The target was an ATPase from Enterobacterales.

Target sequence: MDIRNKLIQMLEGSGYTQKKVATKTGLSTAVISQYLKGNYNGNIGNVEAALTDFFRREEDRAKHSVVKERFVPTQLATLALALISNTHADGDIGVIYGPAGMGKSMILREYVAQNKGVILIEADPGYTAKVLLQELAARLGVKKTGNIHELSEECIQALTGTGWVVLVDEAELLPYRALEVLRRIHDRSGVSIVLAGMPRLLINLKGSRGEYAQLYSRVGMAMDLATYKDDQSHSDFKMILISLLPDCESVPEEITAAFLKHSKGNYRRMFKLARGVVRSSGINNQGISVGLIERYAGMLIH

Starting minibinder sequence: MARKMSPANRRKFRQVLRFYRRAQKSFVKFLRDELKNDDLDDEDAKYLAAAIKNAKKNFKKMKRRLRRKFARR

Predicted starting complex, target first:
Amino acid sequence: MDIRNKLIQMLEGSGYTQKKVATKTGLSTAVISQYLKGNYNGNIGNVEAALTDFFRREEDRAKHSVVKERFVPTQLATLALALISNTHADGDIGVIYGPAGMGKSMILREYVAQNKGVILIEADPGYTAKVLLQELAARLGVKKTGNIHELSEECIQALTGTGWVVLVDEAELLPYRALEVLRRIHDRSGVSIVLAGMPRLLINLKGSRGEYAQLYSRVGMAMDLATYKDDQSHSDFKMILISLLPDCESVPEEITAAFLKHSKGNYRRMFKLARGVVRSSGINNQGISVGLIERYAGMLIH
Amino acid sequence: MARKMSPANRRKFRQVLRFYRRAQKSFVKFLRDELKNDDLDDEDAKYLAAAIKNAKKNFKKMKRRLRRKFARR
Repeated sequence: MDIRNKLIQMLEGSGYTQKKVATKTGLSTAVISQYLKGNYNGNIGNVEAALTDFFRREEDRAKHSVVKERFVPTQLATLALALISNTHADGDIGVIYGPAGMGKSMILREYVAQNKGVILIEADPGYTAKVLLQELAARLGVKKTGNIHELSEECIQALTGTGWVVLVDEAELLPYRALEVLRRIHDRSGVSIVLAGMPRLLINLKGSRGEYAQLYSRVGMAMDLATYKDDQSHSDFKMILISLLPDCESVPEEITAAFLKHSKGNYRRMFKLARGVVRSSGINNQGISVGLIERYAGMLIH
Repeated sequence: MARKMSPANRRKFRQVLRFYRRAQKSFVKFLRDELKNDDLDDEDAKYLAAAIKNAKKNFKKMKRRLRRKFARR
């Protein structure tokens, strides 16, 4: 298909106008219009080079968006959701810990989606005790201003008797004082807490002060995701892979094995690998093969 | 009347229980290894002993809850 006909077809579809194409190519709307009509008197080669580069970028964007993360009810996810549900019902503290890329964040978000009375806090390195309280107050719909004591009392009052649960993702990033605040809120309000994070989260909970020791004694269940990989990890991995591949009801074992080998059992790496493989498969109008997977695996260094 | 599990539900119950038992054992092992630390003071030792006791108690409670859940199906 020549470049002009391809542009005409794109403009007939939704989402593109001559103005949008001009913006994304650096060409004027007038140049685009003249090129389409066949009466552009300038350097047609420059226009077509810009359009070719634009088509490549948009095809890359479209292929990238074909592979989307979705919640998959793997056995691991089912077990983790059951831990969260039991902690929620008991008014306890629960811990889910393990290496990055095991799907902890997706599991927490799914619990939020399926249940009421759930607050999700996603920690980052910038969290202080005050930031934690402000995020919690915002989700409770209470006063977000005041010192740490005033914010804590507002949150405790709002949480008392609710039977709610607070889920904290990346909890190992919370400073000592923020974990202390969470313990106090739990003790005073009876709210359930689930902490999810890297294995160092257990070491942080032990801490160098007695208050961490007290938090540790309130942990009812802890789930070590690393203990899972000896059982059903292949079956779970296959379920996730099928969900990532377009129009796929089953995957040949050799393809599953290649994805498993080169993702090293890491779901984040598998997502990146699947995204590149699906995009390349679509561009080259070829099926997914072990060879294609291996070529893209060599490009995934991080 | 006594609660009974179907054969299919019994298999699912055992699968779920095995994963939770493994997780509980991993957590208890971590706590016990920390109890062997020569630098541990008496307060921390009480804390770790309480944590081990609670982990075992809560596993028994979770097991009982799971058994009831699978017996109804």

Every structure and binding verdict here was computed from a model of the interface, not measured.

The first design combined F27R and R65K, and was predicted to be a worse binder than the starting sequence, which remained the template. Binder F27, on helix 1, had rested against the target's L202, Y216, V219 and A222, while R65, on helix 2, hydrogen-bonded to target N86 and formed a salt bridge with D90. The variant could not be placed reliably. Putting a charge into that hydrophobic patch was a plausible cause, though the shorter lysine may also have contributed.

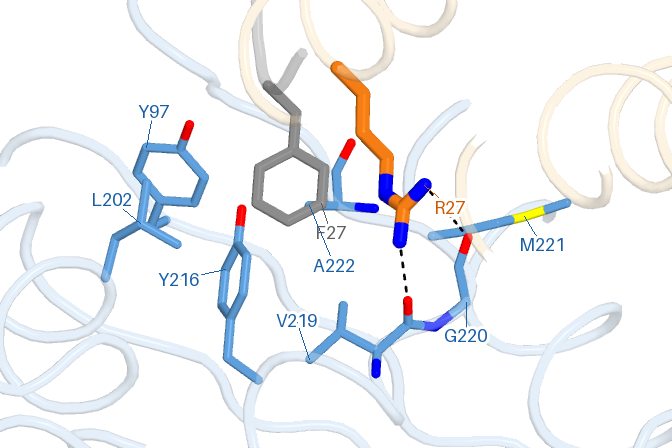
F27R is shown with the old side chain in gray, the new one in orange, and target residues including L202, Y216 and V219 in blue. Dashes in these pictures mark polar contacts in a single prediction; some don't hold up in repeat predictions, and the text doesn't count them.

The design with V16T and L31F looked, honestly, like a step backward in the prediction. Both sites lay on helix 1, where V16 had touched target L79 and L31 had touched target Y216. With no dependable pose, I could not separate the effect of a new hydroxyl beside a leucine from that of the larger ring.

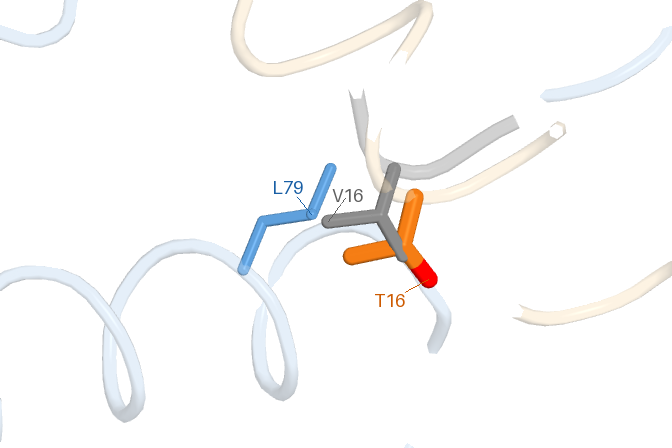
Binder substitution V16T is shown beside target L79.

For F19T with Y20F, the model suggested poorer recognition of the target. On helix 1, F19 had lain against target Q75, L79, Y228 and Q232, and Y20 had contacted target L79, L83 and M221 while hydrogen-bonding to the L79 backbone. The design gave up a ring at one site and a hydroxyl at the other, and either loss might explain its uncertain placement.

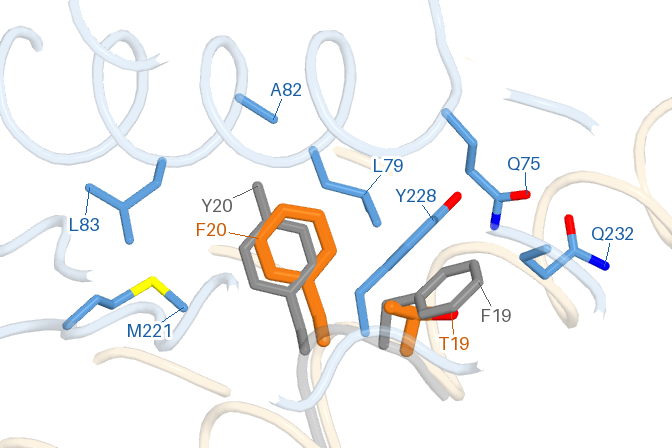
F19T and Y20F are shown among target Q75, L79, L83, M221 and Y228.

The variant carrying F19L and Y47F was predicted to bind less well than the template. Leucine kept position 19 hydrophobic but offered less surface, while phenylalanine removed the hydroxyl from a helix 2 residue that had sat against target A213, Q214 and S217. No convincing complex emerged to show which mattered.

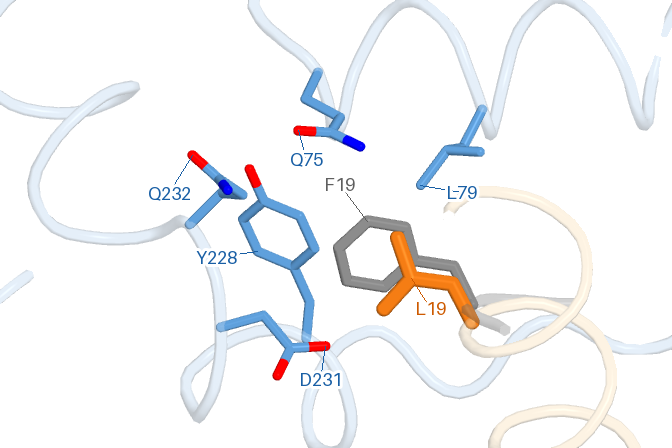
F19L is overlaid on the earlier design's pose, near target Q75, L79 and Y228.

Y20M with N54Q looked like a setback in the model. Methionine could not supply the hydrogen bond from binder Y20 to the target's L79 backbone, and glutamine lengthened a helix 2 side chain that had bonded to the backbone of target S217. Disturbing these bonds may have been costly, although the new pose was too uncertain to tell.

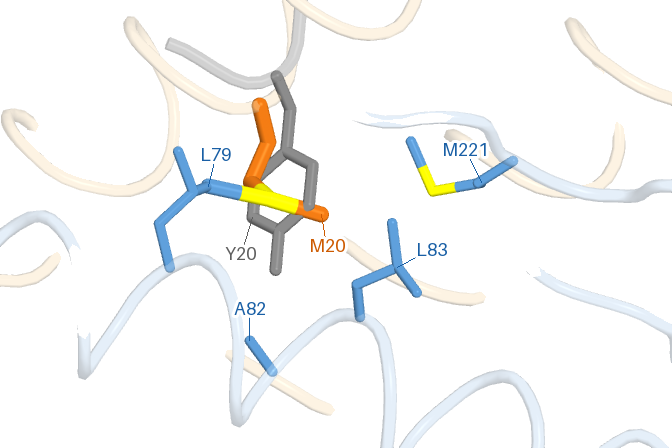
Y20M is shown with target L79, A82, L83 and M221.

The calculation suggested that R18Q with S26A hindered recognition. On helix 1, R18 had made no lasting contact, whereas S26 had hydrogen-bonded to target D224. Losing that hydroxyl was the more obvious suspect, but the binder also lost a positive charge, and it found no well-defined position on the target.

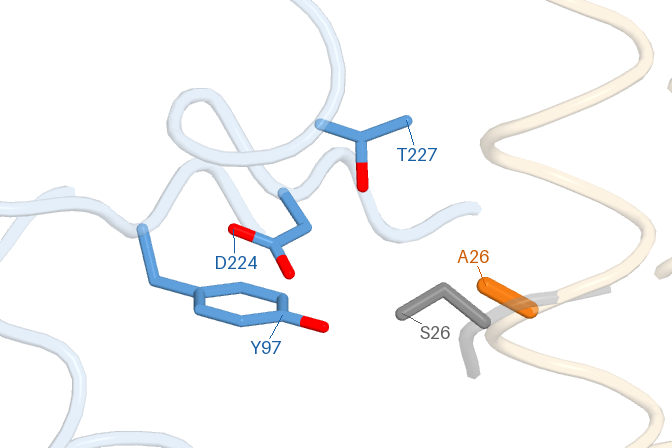
S26A is shown near target Y97, D224 and T227.

L40V, made alone, gave a better predicted binder than the template and replaced it. This loop residue had no persistent contact with the target as either leucine or valine. Elsewhere, binder S26 gained a hydrogen bond to target Y97. The branched valine may have adjusted how the helices sat, but no local contact explained the gain.

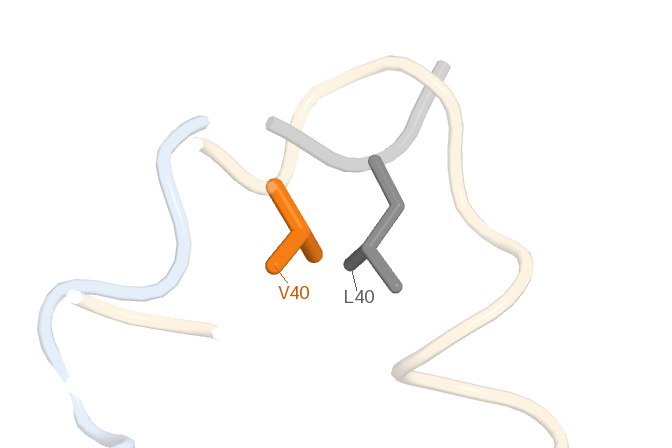
L40V is shown in the binder's loop, with no target residue near enough to draw.

N58S with F70Y looked like an improvement in the model, and both were carried forward. On helix 2, S58 stayed against target G220 but exchanged the asparagine's bond to that backbone for one to target D92. Position 70 made no regular contact before or after. Binder Y20, Y47 and N54 gained hydrogen bonds to the target's L83 backbone, Q214 and V219 backbone, respectively, while binder S26 let go of Y97 and D224. The interface seemed to have resettled, though neither substitution could take sole credit.

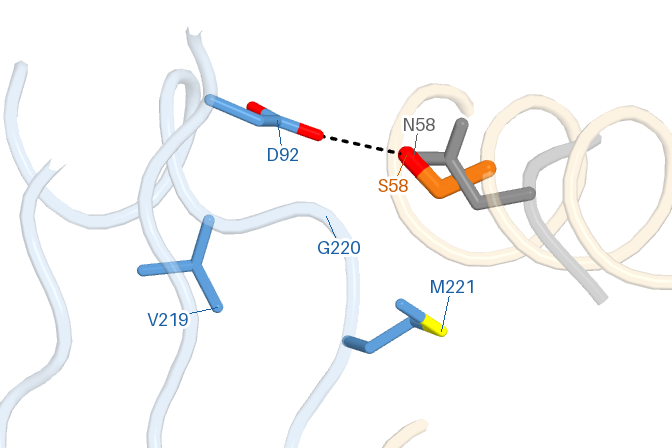
N58S is shown with target D92, V219, G220 and M221.

S58A, the model suggested, made little difference to recognition, so the template kept serine. Alanine still lay against target G220 but lost the hydrogen bond to D92. I inferred that this bond contributed little, and that a small side chain was sufficient here.

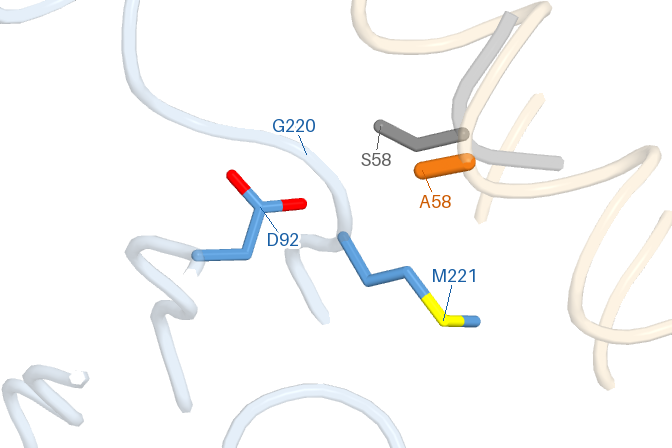
S58A is shown beside target D92, G220 and M221.

The design with A51Q and M62W was predicted to be a far worse binder than the template. On helix 2, A51 had sat against target Y216, and M62 against target N86 and M221. Both substitutions added considerable bulk where the surfaces already met, so crowding seemed likely, but there was no trustworthy pose in which to locate a clash.

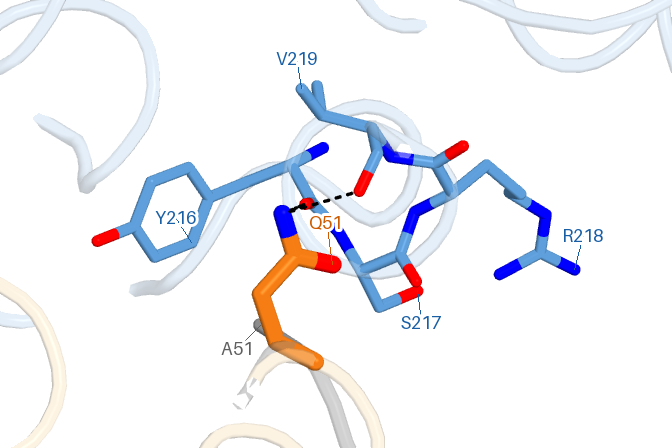
A51Q is shown with target Y216, S217, R218 and V219.

Together, F19V, R22Y and E34M looked like a large step backward in the prediction. Along helix 1, F19 had contacted target L79, M223 and Y228, R22 had sat near the like charge of target K229, and E34 had made a salt bridge to target K206 and a hydrogen bond to Y212. The variant could not be positioned with confidence. Any relief of repulsion was perhaps outweighed by losing the phenyl ring, the salt bridge or both.

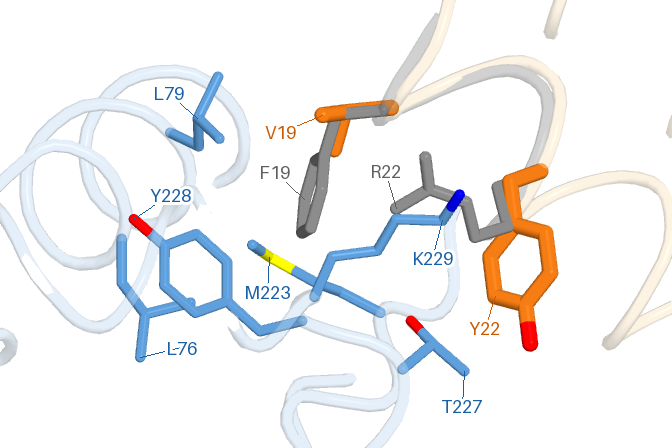
F19V and R22Y are overlaid on the earlier design's pose, near target L79, M223, Y228 and K229.

The model suggested that D44N with K61R enhanced recognition, and this design became the template. On helix 2, residue 44 moved from target Y212 to G210 and A213. Where binder K61 had only grazed target D90, R61 formed salt bridges with D90 and D92, as arginine's broad guanidinium group readily allows. Binder F30 also gained contact with target K206, while the binder's F27 left L202 and its S58 lost the D92 bond. The charge pairing was an attractive explanation, but it was not tested alone.

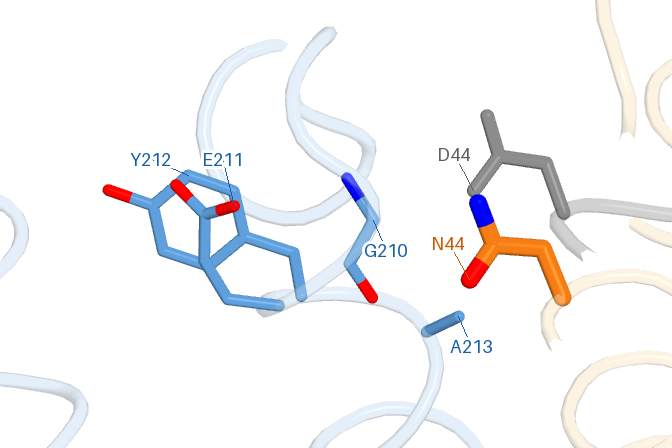
D44N is shown near target G210, E211, Y212 and A213.

The variant with A23Q and L48Y was a better predicted binder than the template, and both substitutions were kept. The old residues had scarcely reached the target. Now Q23, on helix 1, lay against target M223 and hydrogen-bonded to T227 and the D224 backbone, while Y48, on helix 2, met target A213 and Y216. Both appeared to fill unused space, apparently outweighing the contacts that binder F30 and N44 lost with target K206 and G210.

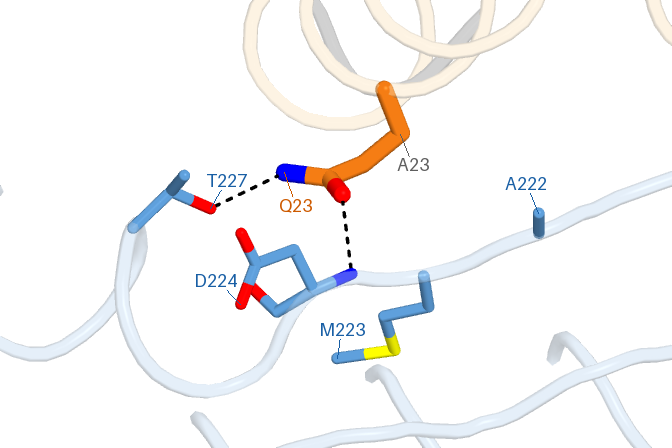
A23Q is shown with target A222, M223, D224 and T227.

K36A with D39E frankly looked like a wash in the model, and neither was retained. Position 36 on helix 1 and position 39 in the loop had no sustained contact with the target in either form. Binder N54 lost its bond to the target's S217 backbone at no evident cost.

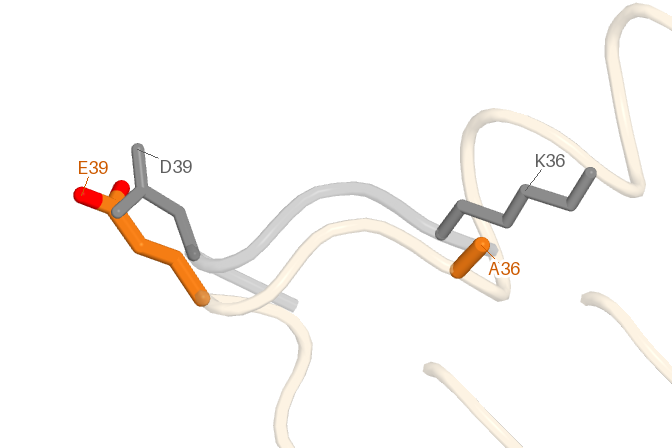
K36A and D39E are shown on the binder, with no target residue close enough to include.

Y20L with N54H left predicted recognition about the same, and the template stood. Binder L20 lost the tyrosine's bonds to the target's L79 and L83 backbones and only brushed that surface. Binder H54 traded backbone bonds at target S217 and V219 for bonds to D92 and the R218 backbone, and leaned on R218 and V219. Elsewhere, binder N44 gained a bond to the target's R209 backbone, and binder R61 lost its D92 salt bridge. Gains and losses may have cancelled.

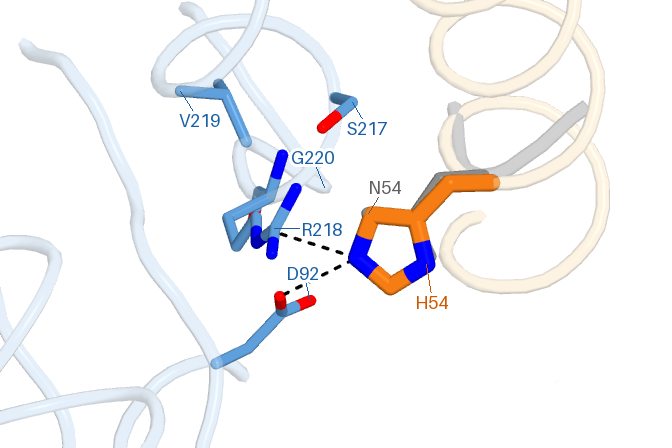
N54H is shown among target D92, S217, R218 and V219.

The design combining F30S, A51L and R61K was predicted to bind far worse than the template. Binder F30, on helix 1, had covered target L202 and Y216, binder A51 had fitted against the same Y216, and binder R61 had paired with target D90 and D92. No reliable complex was obtained. Lost aromatic packing, crowding and weaker charge pairing were all plausible, and this was the second large drop involving a bigger residue at position 51.

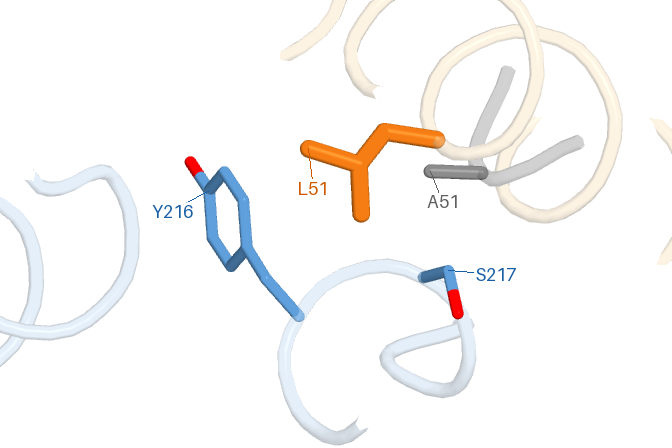
A51L is shown beside target Y216 and S217.

For V16A, F27H and L31F together, the model suggested enhanced recognition, and all three helix 1 substitutions were adopted. Binder H27 gave up target L202 and A222 but kept a ring against Y216 and V219, adding hydrogen bonds to Y216 and the V219 backbone. Binder F31 reached target S217 as well as Y216, while A16 only skimmed target Q75 and L79. Binder Y20, F30 and A51 picked up target L83, K206 and S217, respectively, although F30 left L202 and binder E34 lost its K206 salt bridge. Histidine may have suited the site by offering polarity in a compact ring, unlike arginine. L31F had earlier fared worse alongside V16T, so its own contribution remained unclear.

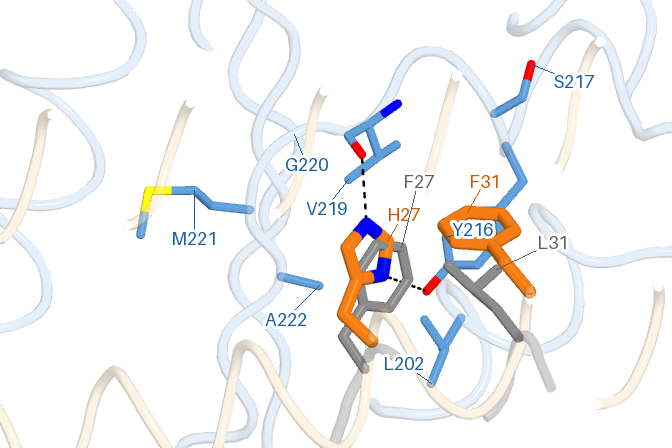
F27H and L31F are shown with target L202, Y216, S217, V219 and A222.

That design was the best overall, with a confidently modelled interface and far better predicted binding than the start. It carried V16A, A23Q, F27H, L31F, L40V, D44N, L48Y, N58S, K61R and F70Y.

Final sequence: MARKMSPANRRKFRQALRFYRRQQKSHVKFFRDELKNDDVDDENAKYYAAAIKNAKKSFKRMKRRLRRKYARR

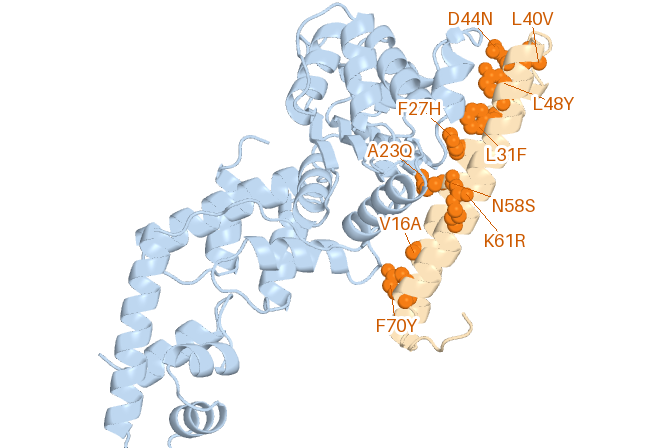
The whole final complex is shown with the target in pale blue, the binder in pale orange and the side chains that differ from the start as orange spheres.

On helix 1, the predictions favored rings supported by hydrogen bonds. Binder F19 and Y20 covered the target's hydrophobic surface around L79, L83, M221, M223 and Y228, with the tyrosine also bonding to backbone. A longer polar residue, Q23, reached target D224 and T227. Binder H27, F30 and F31 gathered around target Y216, with a hydrogen-bonding ring at position 27 in the best design.

On helix 2, they favored a neutral amide at 44 and tyrosines at 47 and 48, facing target G210, A213 and Q214, and small residues at 51 and 58, close to target S217 and G220. A flexible methionine at 62 fitted against target A82, N86 and M221, and arginines at 61 and 65 met the target's acidic D90. Valine at loop position 40 helped without any steady contact.

The predictions argued against shrinking the aromatics at binder positions 19 and 30, adding bulk at 51 or 62, placing arginine at 27, and using lysine at 61 or 65. Each of those warnings came from designs with several substitutions, so the evidence was firmer for the overall pattern than for any one position: rings on the hydrophobic patches, small side chains where the surfaces lay close, and arginines toward the acidic edge.